Scientist: The target is 3-keto-5-aminohexanoate cleavage protein, with this sequence: MSKKKFIILARVNEYKMRDLNPHIPFTPEEIARDAVECEKAGAAIIHFHARQPDGAPSYEPEVYLDIARRIRERTDLIIDSTLGQNTIKGDEARSAHIVRMGEDPNARADMAAIDVGSTNLDVYDAANKRFETTEHTYVNTVKTTMFLAERMHANGVRPHLSCWGIPFLRQVDALLDMGVFREPGFVQLCFSGGGIVGGHRCTTDDALAYIRALPTSKKIEWTVNGKECNLLPAATLAMELGGHVSIGIGDYEYAELGYPTNGEIVAYFAKLARAYGRELATPAEARAMLGLPPLDRAITRVAS

The starting minibinder is: MRELDVDLENVDQFEEDPDLALVKKLFQHSGMDSDEMRELMRRYKEYMRERGIPLNLFTAINYFLKEH

Predicted complex (target, then binder):
């Protein structure tokens, strides 16, 4: 039996500006070009946030639809749309773009990320021994999580389960028991740096503890992902232990690698995964592994 | 990133350090024996020390990838 294929999810922009890494994509065309380069480099999934031309967040469903259409025209990538919009209040408002994207068969998201619990996102400034804020809580109640999951299932969108710590995995397990989430669960183990103490440190020891806490009675595919930190320790451990990676310049600038493009950071981790004996999953293989339907090509692609 | 204590006489004990364990696994996947690992780590230490570059998981992995 061959080893489990390695899934690379590319997180291309998040809320990052170009002050640290100048390659952050903003426009629908820029995001789609990065999607093409990420697919060529070995990514199976793309995750993006809609942005205004100046880089500010966009909350307009029509921008999400435009991005998704461009990606569908040029790649076979699984589309993972954000729901991690911690600046929008209201469960309905946070999910409106997913509903709108689903009204166009050439723009439907395959999955969308749900945060499976709440955490403080206050930044600790160790040099000055103080928090920069003291009331910045990212609230995702059980009620909100269940609402978003129901909305996504009703629209044919698979939940992608974001965790900020070990206790989140207990809620994932409970919600799988209830049938709110469905197997195989696709779980993102988020690490945090840059003074964000609401997630685990990206160290080999912390990553091992976190991975060991995954529900063992459920079918789970899992990624590691790092906010404001170099993902290498967690990513190499995941390659060895049968996990996957969720990476991109939207999460961290990677000055250590010369401020790469999204395609270049995907290529770096693809080469490393192969060196650890992992073959990369194609988008089609990743769909099968994640319980997603095959991409239906009866819908005519327009010229790229 | 945490500094590695690379002791060339103790390549067989790399599993005691979680970062060195991952480096050793990388070498094993490439088919290296203990002597080949020792020589690669010797070159890595020398290269990094000459340039004032830290010994850590990132630099060890990148040295390997550059060589392979």
């Amino acid at each position: 039996m061959s080893k489990k294929k390695f899934i690379i999810l590319a997180r291309v922009n998040e809320y990052k500006m170009r002050d640290l890494n100048p390659h952050i994509p903003f426009t629908p065309e820029e995001i789609a070009r990065d999607a093409v380069e990420c697919e060529k480099a070995g990514a199976a999934i793309i995750h993006f946030h809609a942005r205004q031309p100046d880089g500010a967040p966009s909350y307009e469903p029509e921008v999400y639809l435009d991005i998704a259409r461009r990606i569908r025209e040029r790649t076979d990538l699984i589309i993972d749309s954000t729901l991690g919009q911690n600046t929008i209040k209201g469960d309905e408002a946070r999910s409106a773009h997913i509903v709108r994207m689903g009204e166009d068969p050439n723009a439907r998201a395959d999955m969308a990320a749900i945060d499976v619990g709440s955490t403080n996102l206050d930044v600790y400034d160790a040099a000055n021994k103080r928090f920069e804020t003291t009331e910045h809580t990212y609230v995702n109640t059980v009620k909100t999580t269940m609402f978003l999951a129901e909305r996504m299932h009703a629209n044919g969108v698979r939940p992608h389960l974001s965790c900020w710590g070990i206790p989140f995995l207990r809620q994932v397990d409970a919600l799988l028991d209830m049938g709110v989430f469905r197997e195989p669960g696709f779980v993102q183990l988020c690490f945090s740096g840059g003074g964000i103490v609401g997630g685990h440190r990206c160290t080999t020891d912390d990553a091992l503890a976190y991975i060991r806490a995954l529900p063992t009675s459920k079918k789970i595919e899992w990624t590691v992902n790092g906010k404001e930190c170099n993902l290498l320790p967690a990513a190499t451990l995941a390659m060895e232990l049968g996990g996957h990676v969720s990476i991109g310049i939207g999460d961290y600038e990677y000055a250590e690698l010369g401020y790469p493009t999204n395609g270049e950071i995907v290529a770096y981790f693809a080469k490393l995964a192969r060196a650890y004996g992992r073959e990369l999953a194609t988008p089609a293989e990743a769909r099968a592994m994640l319980g997603l339907p095959p991409l239906d090509r009866a819908i005519t692609r327009v010229a790229s | 990133m945490r500094e590695l204590d690379v002791d060339l006489e103790n390549v067989d004990q790399f599993e005691e350090d979680p970062d060195l364990a991952l480096v050793k696994k990388l070498f094993q996947h490439s088919g290296m024996d203990s002597d080949e690992m020792r020589e690669l780590m010797r070159r890595y230490k020398e290269y990094m020390r000459e340039r004032g570059i830290p010994l850590n998981l990132f630099t060890a992995i990148n040295y390997f990838l550059k060589e392979h």

Colleague: All the structures and binding effects we discuss are computed predictions rather than measurements.

Scientist: What does I61N do to the starting binder?

Colleague: It is predicted to weaken binding, so Ile61 stays. From the binder's third helix, the isoleucine rests against the target's Leu232, Thr236 and Leu272. Asparagine still touches Leu272 and forms hydrogen bonds to target Thr236 and Tyr276, but loses Leu232, and some contacts shift elsewhere. The new bonds probably do not repay the cost of putting a polar amide between leucines.

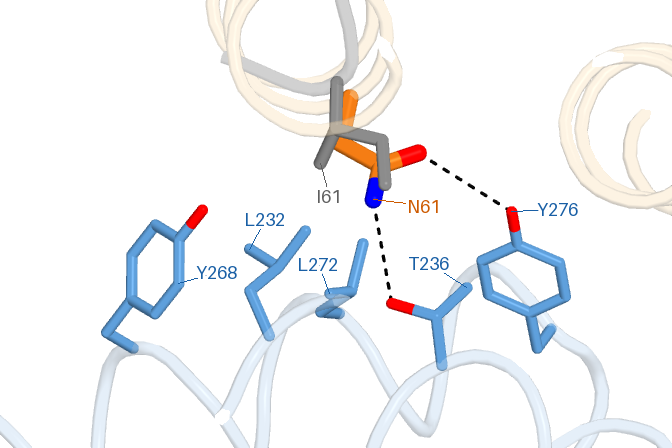
I61N beside target Leu232, Thr236, Tyr268, Leu272 and Tyr276, with the old side chain gray, the new one orange and target residues blue. Here and below, any dashes link polar atoms that lie close in one sampled model; some don't hold up in repeat predictions, and the text doesn't count them.

Scientist: What about S34D, in the second helix?

Colleague: Predicted binding is essentially unchanged, and the edit is not kept. Neither serine nor aspartate makes lasting contact with the target here. A salt bridge appears between binder Arg2 and target Asp205, with no evident benefit.

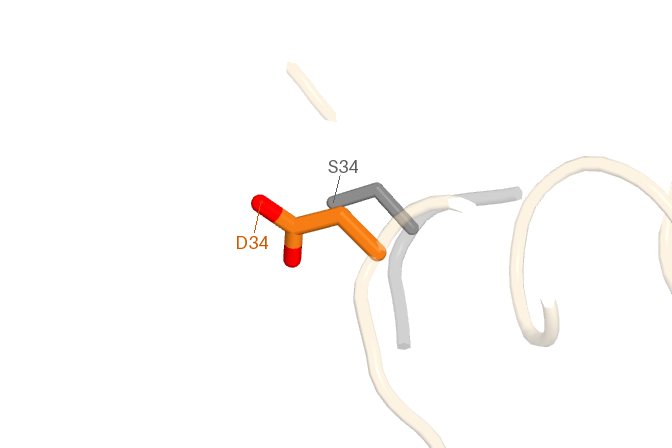
S34D on the binder, with no target residue near enough to draw.

Scientist: And S30N, in the first helix?

Colleague: This edit is predicted to strengthen binding. Binder Ser30 has no stable partner on the target, whereas asparagine forms a hydrogen bond to the backbone of target Ala275. Its longer side chain plausibly spans a gap that serine cannot. Binder His29 gives up its hydrogen bond to the backbone of target Tyr276, but the trade appears worthwhile. The S30N mutant becomes the best design so far, and the basis for further edits.

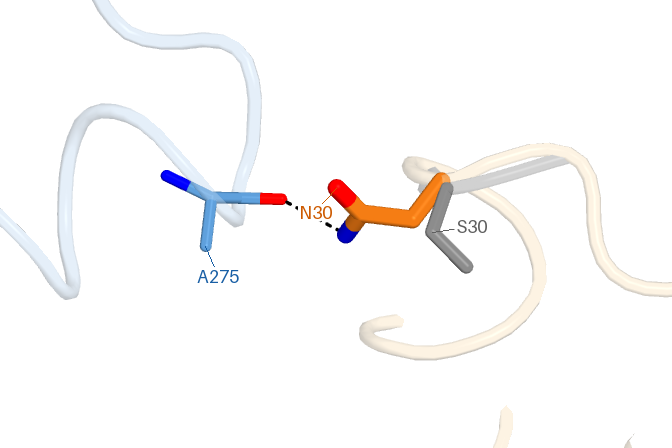
S30N alongside target Ala275.

Scientist: How does F58R fare on that background?

Colleague: It is predicted to weaken binding and is set aside. Phe58, in the binder's third helix, lies against target Leu232, Glu256 and Leu257. Arginine keeps the first two contacts and loses the third, and it forms no salt bridge with Glu256 despite the opposite charge. Binder Leu57 also loses target Leu232, and binder Ile61 loses target Thr236. The mutant seems to surrender packing without gaining a polar bond in return.

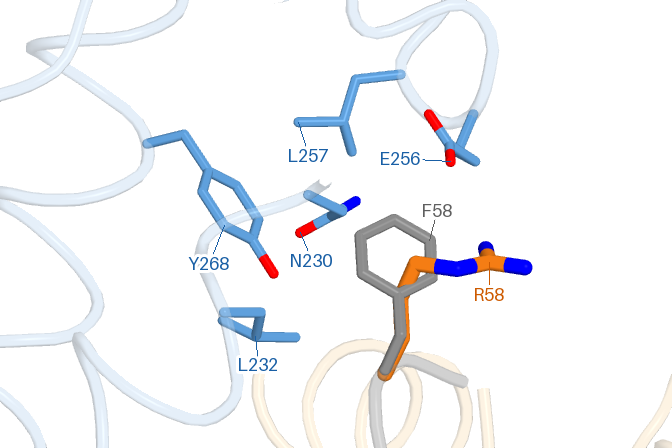
F58R among target Asn230, Leu232, Glu256, Leu257 and Tyr268.

Scientist: What happens with F64H?

Colleague: The prediction is that it weakens binding, so Phe64 remains. This third-helix residue only grazes target Ala275, and histidine has no persistent target contact. Meanwhile, binder Ile61 loses touch with target Leu272. The more hydrophobic phenylalanine may help position neighboring binder residues, which would let it matter without much contact of its own.

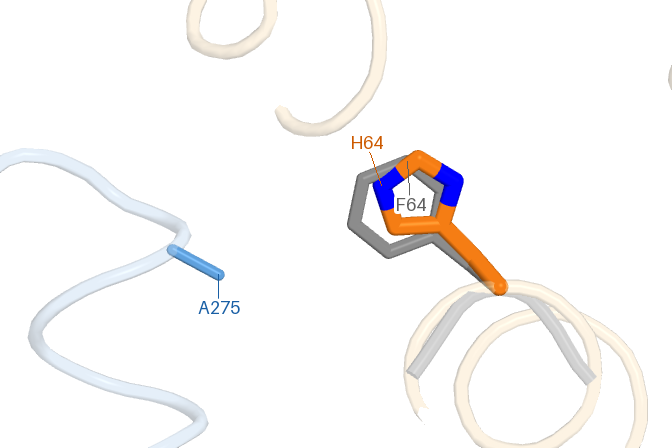
F64H near target Ala275.

Scientist: Back in the first helix, what does K25E do?

Colleague: Reversing the charge is predicted to weaken binding. Binder Lys25 lies against target Glu240. Glutamate keeps that contact but brings two negative charges together, so repulsion is a likely contributor. The lysine is retained.

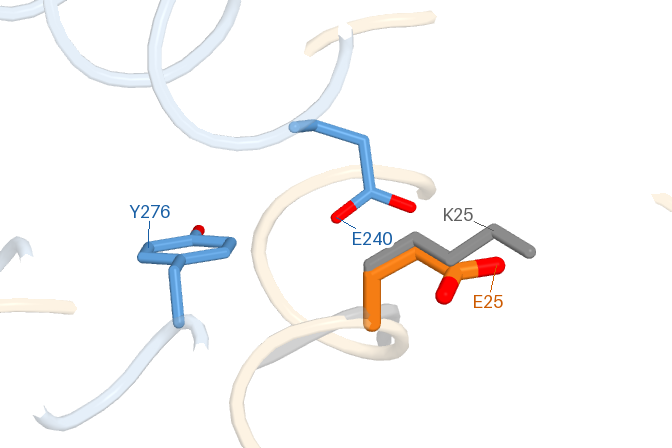
K25E with target Glu240 and Tyr276.

Scientist: And L22E?

Colleague: It is predicted to weaken binding sharply, and is dropped. Leu22, in the binder's first helix, nestles against target Thr236 and Leu237, while its backbone forms a hydrogen bond to target Tyr276. Glutamate preserves all of these. Elsewhere, binder His29 regains its bond to the Tyr276 backbone, and binder Ile61 loses Thr236. Those shifts hardly explain so large an effect. More likely, it is costly to strip water from a carboxylate and hold it against a largely nonpolar surface.

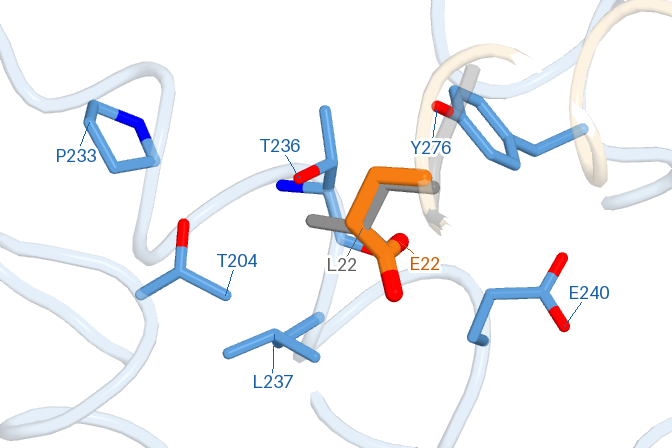
L22E amid target Thr204, Pro233, Thr236, Leu237, Glu240 and Tyr276.

Scientist: What about its neighbor, with V23P?

Colleague: Binding is predicted to weaken, so Val23 stays. Either side chain merely brushes target Tyr276, and the contacts do not explain the difference. Proline lacks the backbone amide hydrogen that helices use for bonding, so it may disturb the binder's first helix right beside Leu22.

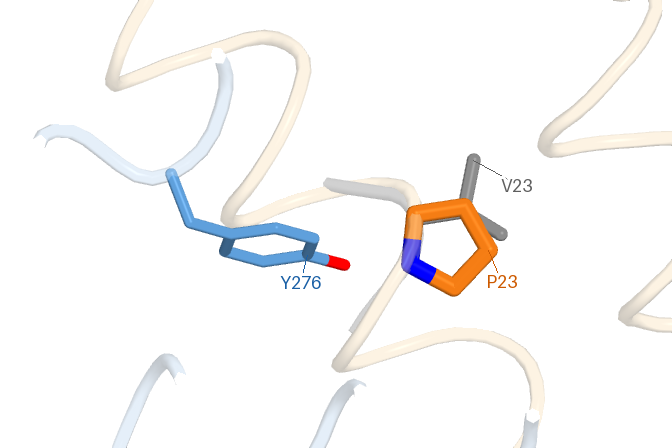
V23P next to target Tyr276.

Scientist: How does K25Y compare with the best design so far?

Colleague: Tyrosine is predicted to weaken binding and is not adopted. It touches target Glu240 just as the binder's lysine does. Because tyrosine is neutral, repulsion cannot be the whole story at this position. Losing the positive charge near Glu240 would account for both this mutant and K25E.

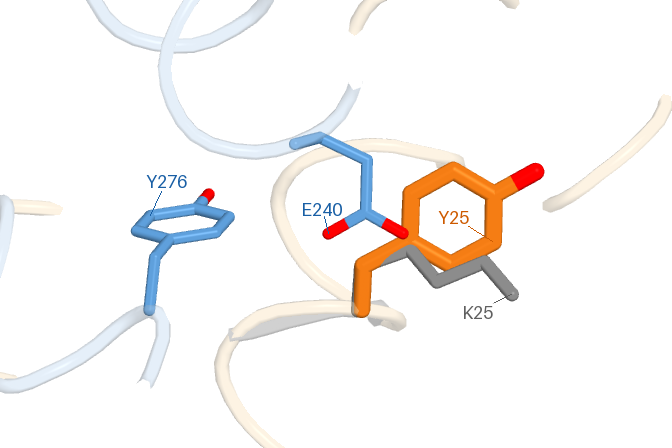
K25Y beside target Glu240 and Tyr276.

Scientist: What does P18G do?

Colleague: That edit is predicted to weaken binding, and Pro18 is kept. Early in the binder's first helix, the proline sits against target Thr204 and Asp205, while glycine only skims Thr204. Binder Arg2 gains a salt bridge to Asp205, and binder Phe14 reaches target Leu237 and Glu240, but these apparently do not compensate. Glycine removes the ring's contact surface and may also loosen the backbone. Proline is generally easier to accommodate near the start of a helix than farther in, which could explain the contrast with V23P.

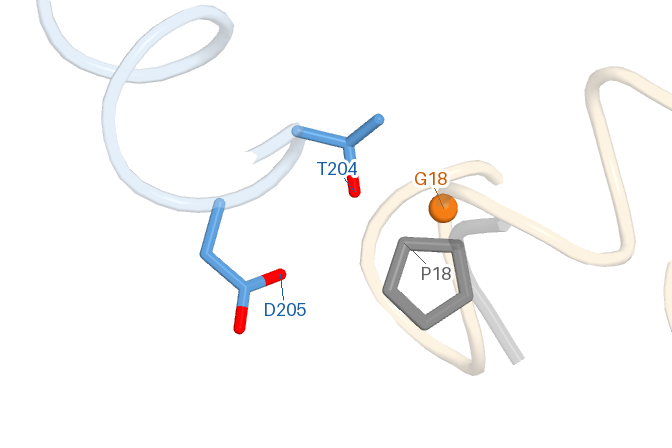
P18G with target Thr204 and Asp205.

Scientist: And L65T, in the third helix?

Colleague: It is predicted to weaken binding greatly. Binder Leu65 fits against target Tyr268, Lys271 and Leu272. Threonine loses all that packing, leaving only the hydrogen bond from its backbone to Lys271. It is probably too short and polar to cover this patch, and its branching close to the backbone is less suited to a helix. Leu65 stays.

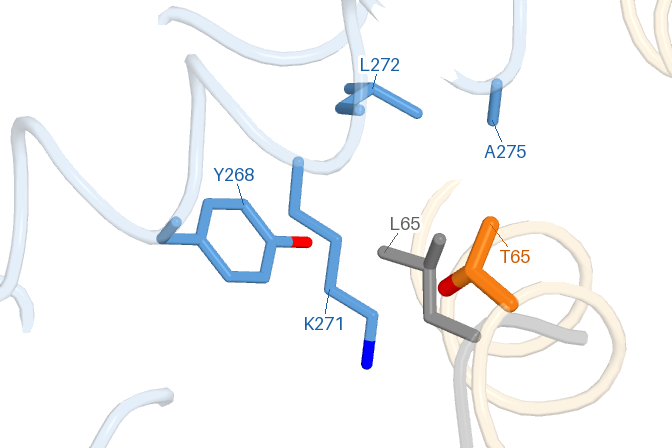
L65T near target Tyr268, Lys271, Leu272 and Ala275.

Scientist: What happens with F58Q?

Colleague: Glutamine is predicted to strengthen binding. It keeps the phenylalanine's contacts with target Leu232 and Glu256, gives up Leu257, and adds hydrogen bonds to target Asn230 and Tyr268. Binder Leu22 also gains contact with target Thr204, and binder Leu26 with target Leu272, while binder Ile61 loses target Thr236.

Arginine at this position also sacrifices Leu257, but makes neither hydrogen bond. That suggests the site rewards a well-placed neutral amide, able to both donate and accept, more than polarity in general. F58Q joins S30N in the best design so far.

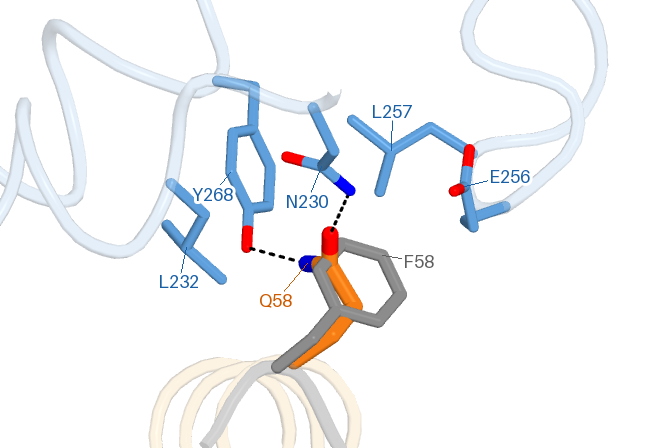
F58Q among target Asn230, Leu232, Glu256, Leu257 and Tyr268.

Scientist: With those in place, what about K25L?

Colleague: Leucine is predicted to weaken binding, so Lys25 is carried forward. The contact with target Glu240 survives, but binder Leu26 and Leu65 both lose target Leu272. Acidic, aromatic and aliphatic replacements all touch Glu240 and all fall short. Their shared drawback is probably the missing positive charge, even though lysine shows no direct salt bridge.

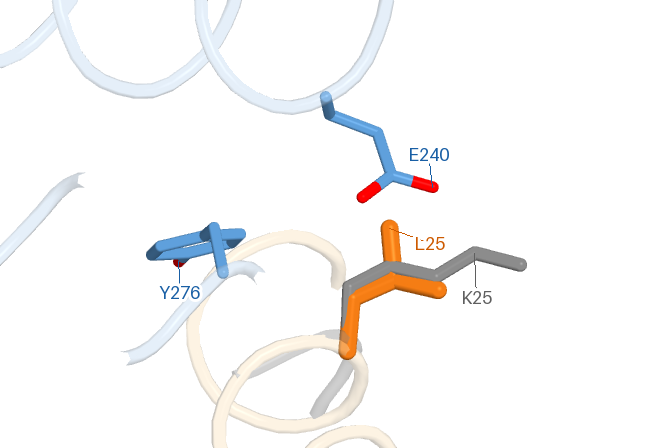
K25L alongside target Glu240 and Tyr276.

Scientist: And Q13A?

Colleague: It leaves predicted binding about where it is. Position 13 lies in a binder loop, where neither glutamine nor alanine consistently meets the target, so there seems little to gain or lose. The edit is not kept.

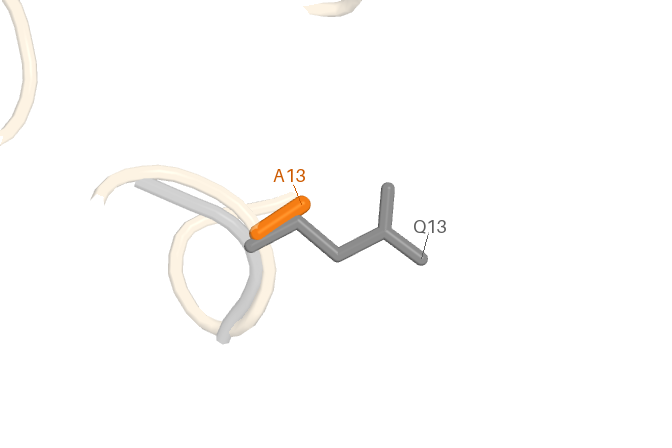
Q13A on the binder, with no target residue close enough to show.

Scientist: Which design is best overall?

Colleague: S30N+F58Q, which is predicted to bind more strongly than the starting design and has a confidently modelled interface. Its sequence is: MRELDVDLENVDQFEEDPDLALVKKLFQHNGMDSDEMRELMRRYKEYMRERGIPLNLQTAINYFLKEH

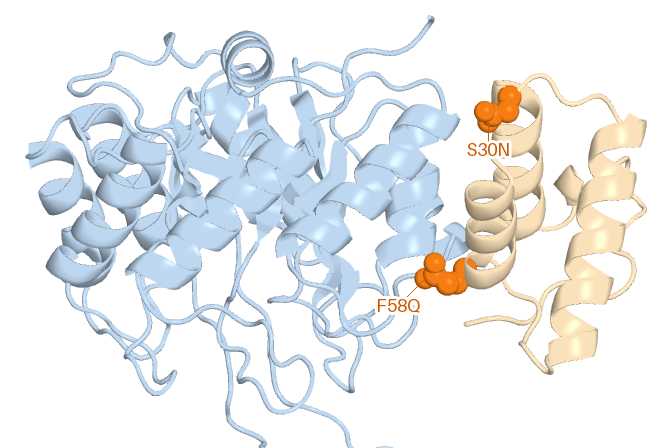
The whole final complex, with the target pale blue, the binder pale orange and the side chains changed by S30N+F58Q as orange spheres.

Scientist: So what does this target want from a binder?

Colleague: The predictions favor hydrophobic side chains on the binder's first and third helices: Leu22 against target Thr236 and Leu237, Ile61 against target Leu232 and Leu272, and Leu65 against target Tyr268, Lys271 and Leu272. They also favor neutral amides where hydrogen-bond partners are within reach, with binder Asn30 meeting the backbone of target Ala275, and binder Gln58 meeting target Asn230 and Tyr268. Positively charged Lys25 is preferred beside target Glu240, as is rigid Pro18 beside target Thr204 and Asp205. The binder's Met1, Leu26 and Leu57 add packing, and its Asp19, His29 and Asn62 add hydrogen bonds, though no mutant tests them.

The edits most worth avoiding are a negative charge at binder position 22 and a short polar side chain at 65, which carry the largest predicted losses. The predictions also disfavor asparagine at 61, arginine at 58, glycine at 18 and removing the positive charge at 25. Even with little direct target contact, they prefer valine to proline at 23 and phenylalanine to histidine at 64, possibly because those residues help hold the binding helices in shape.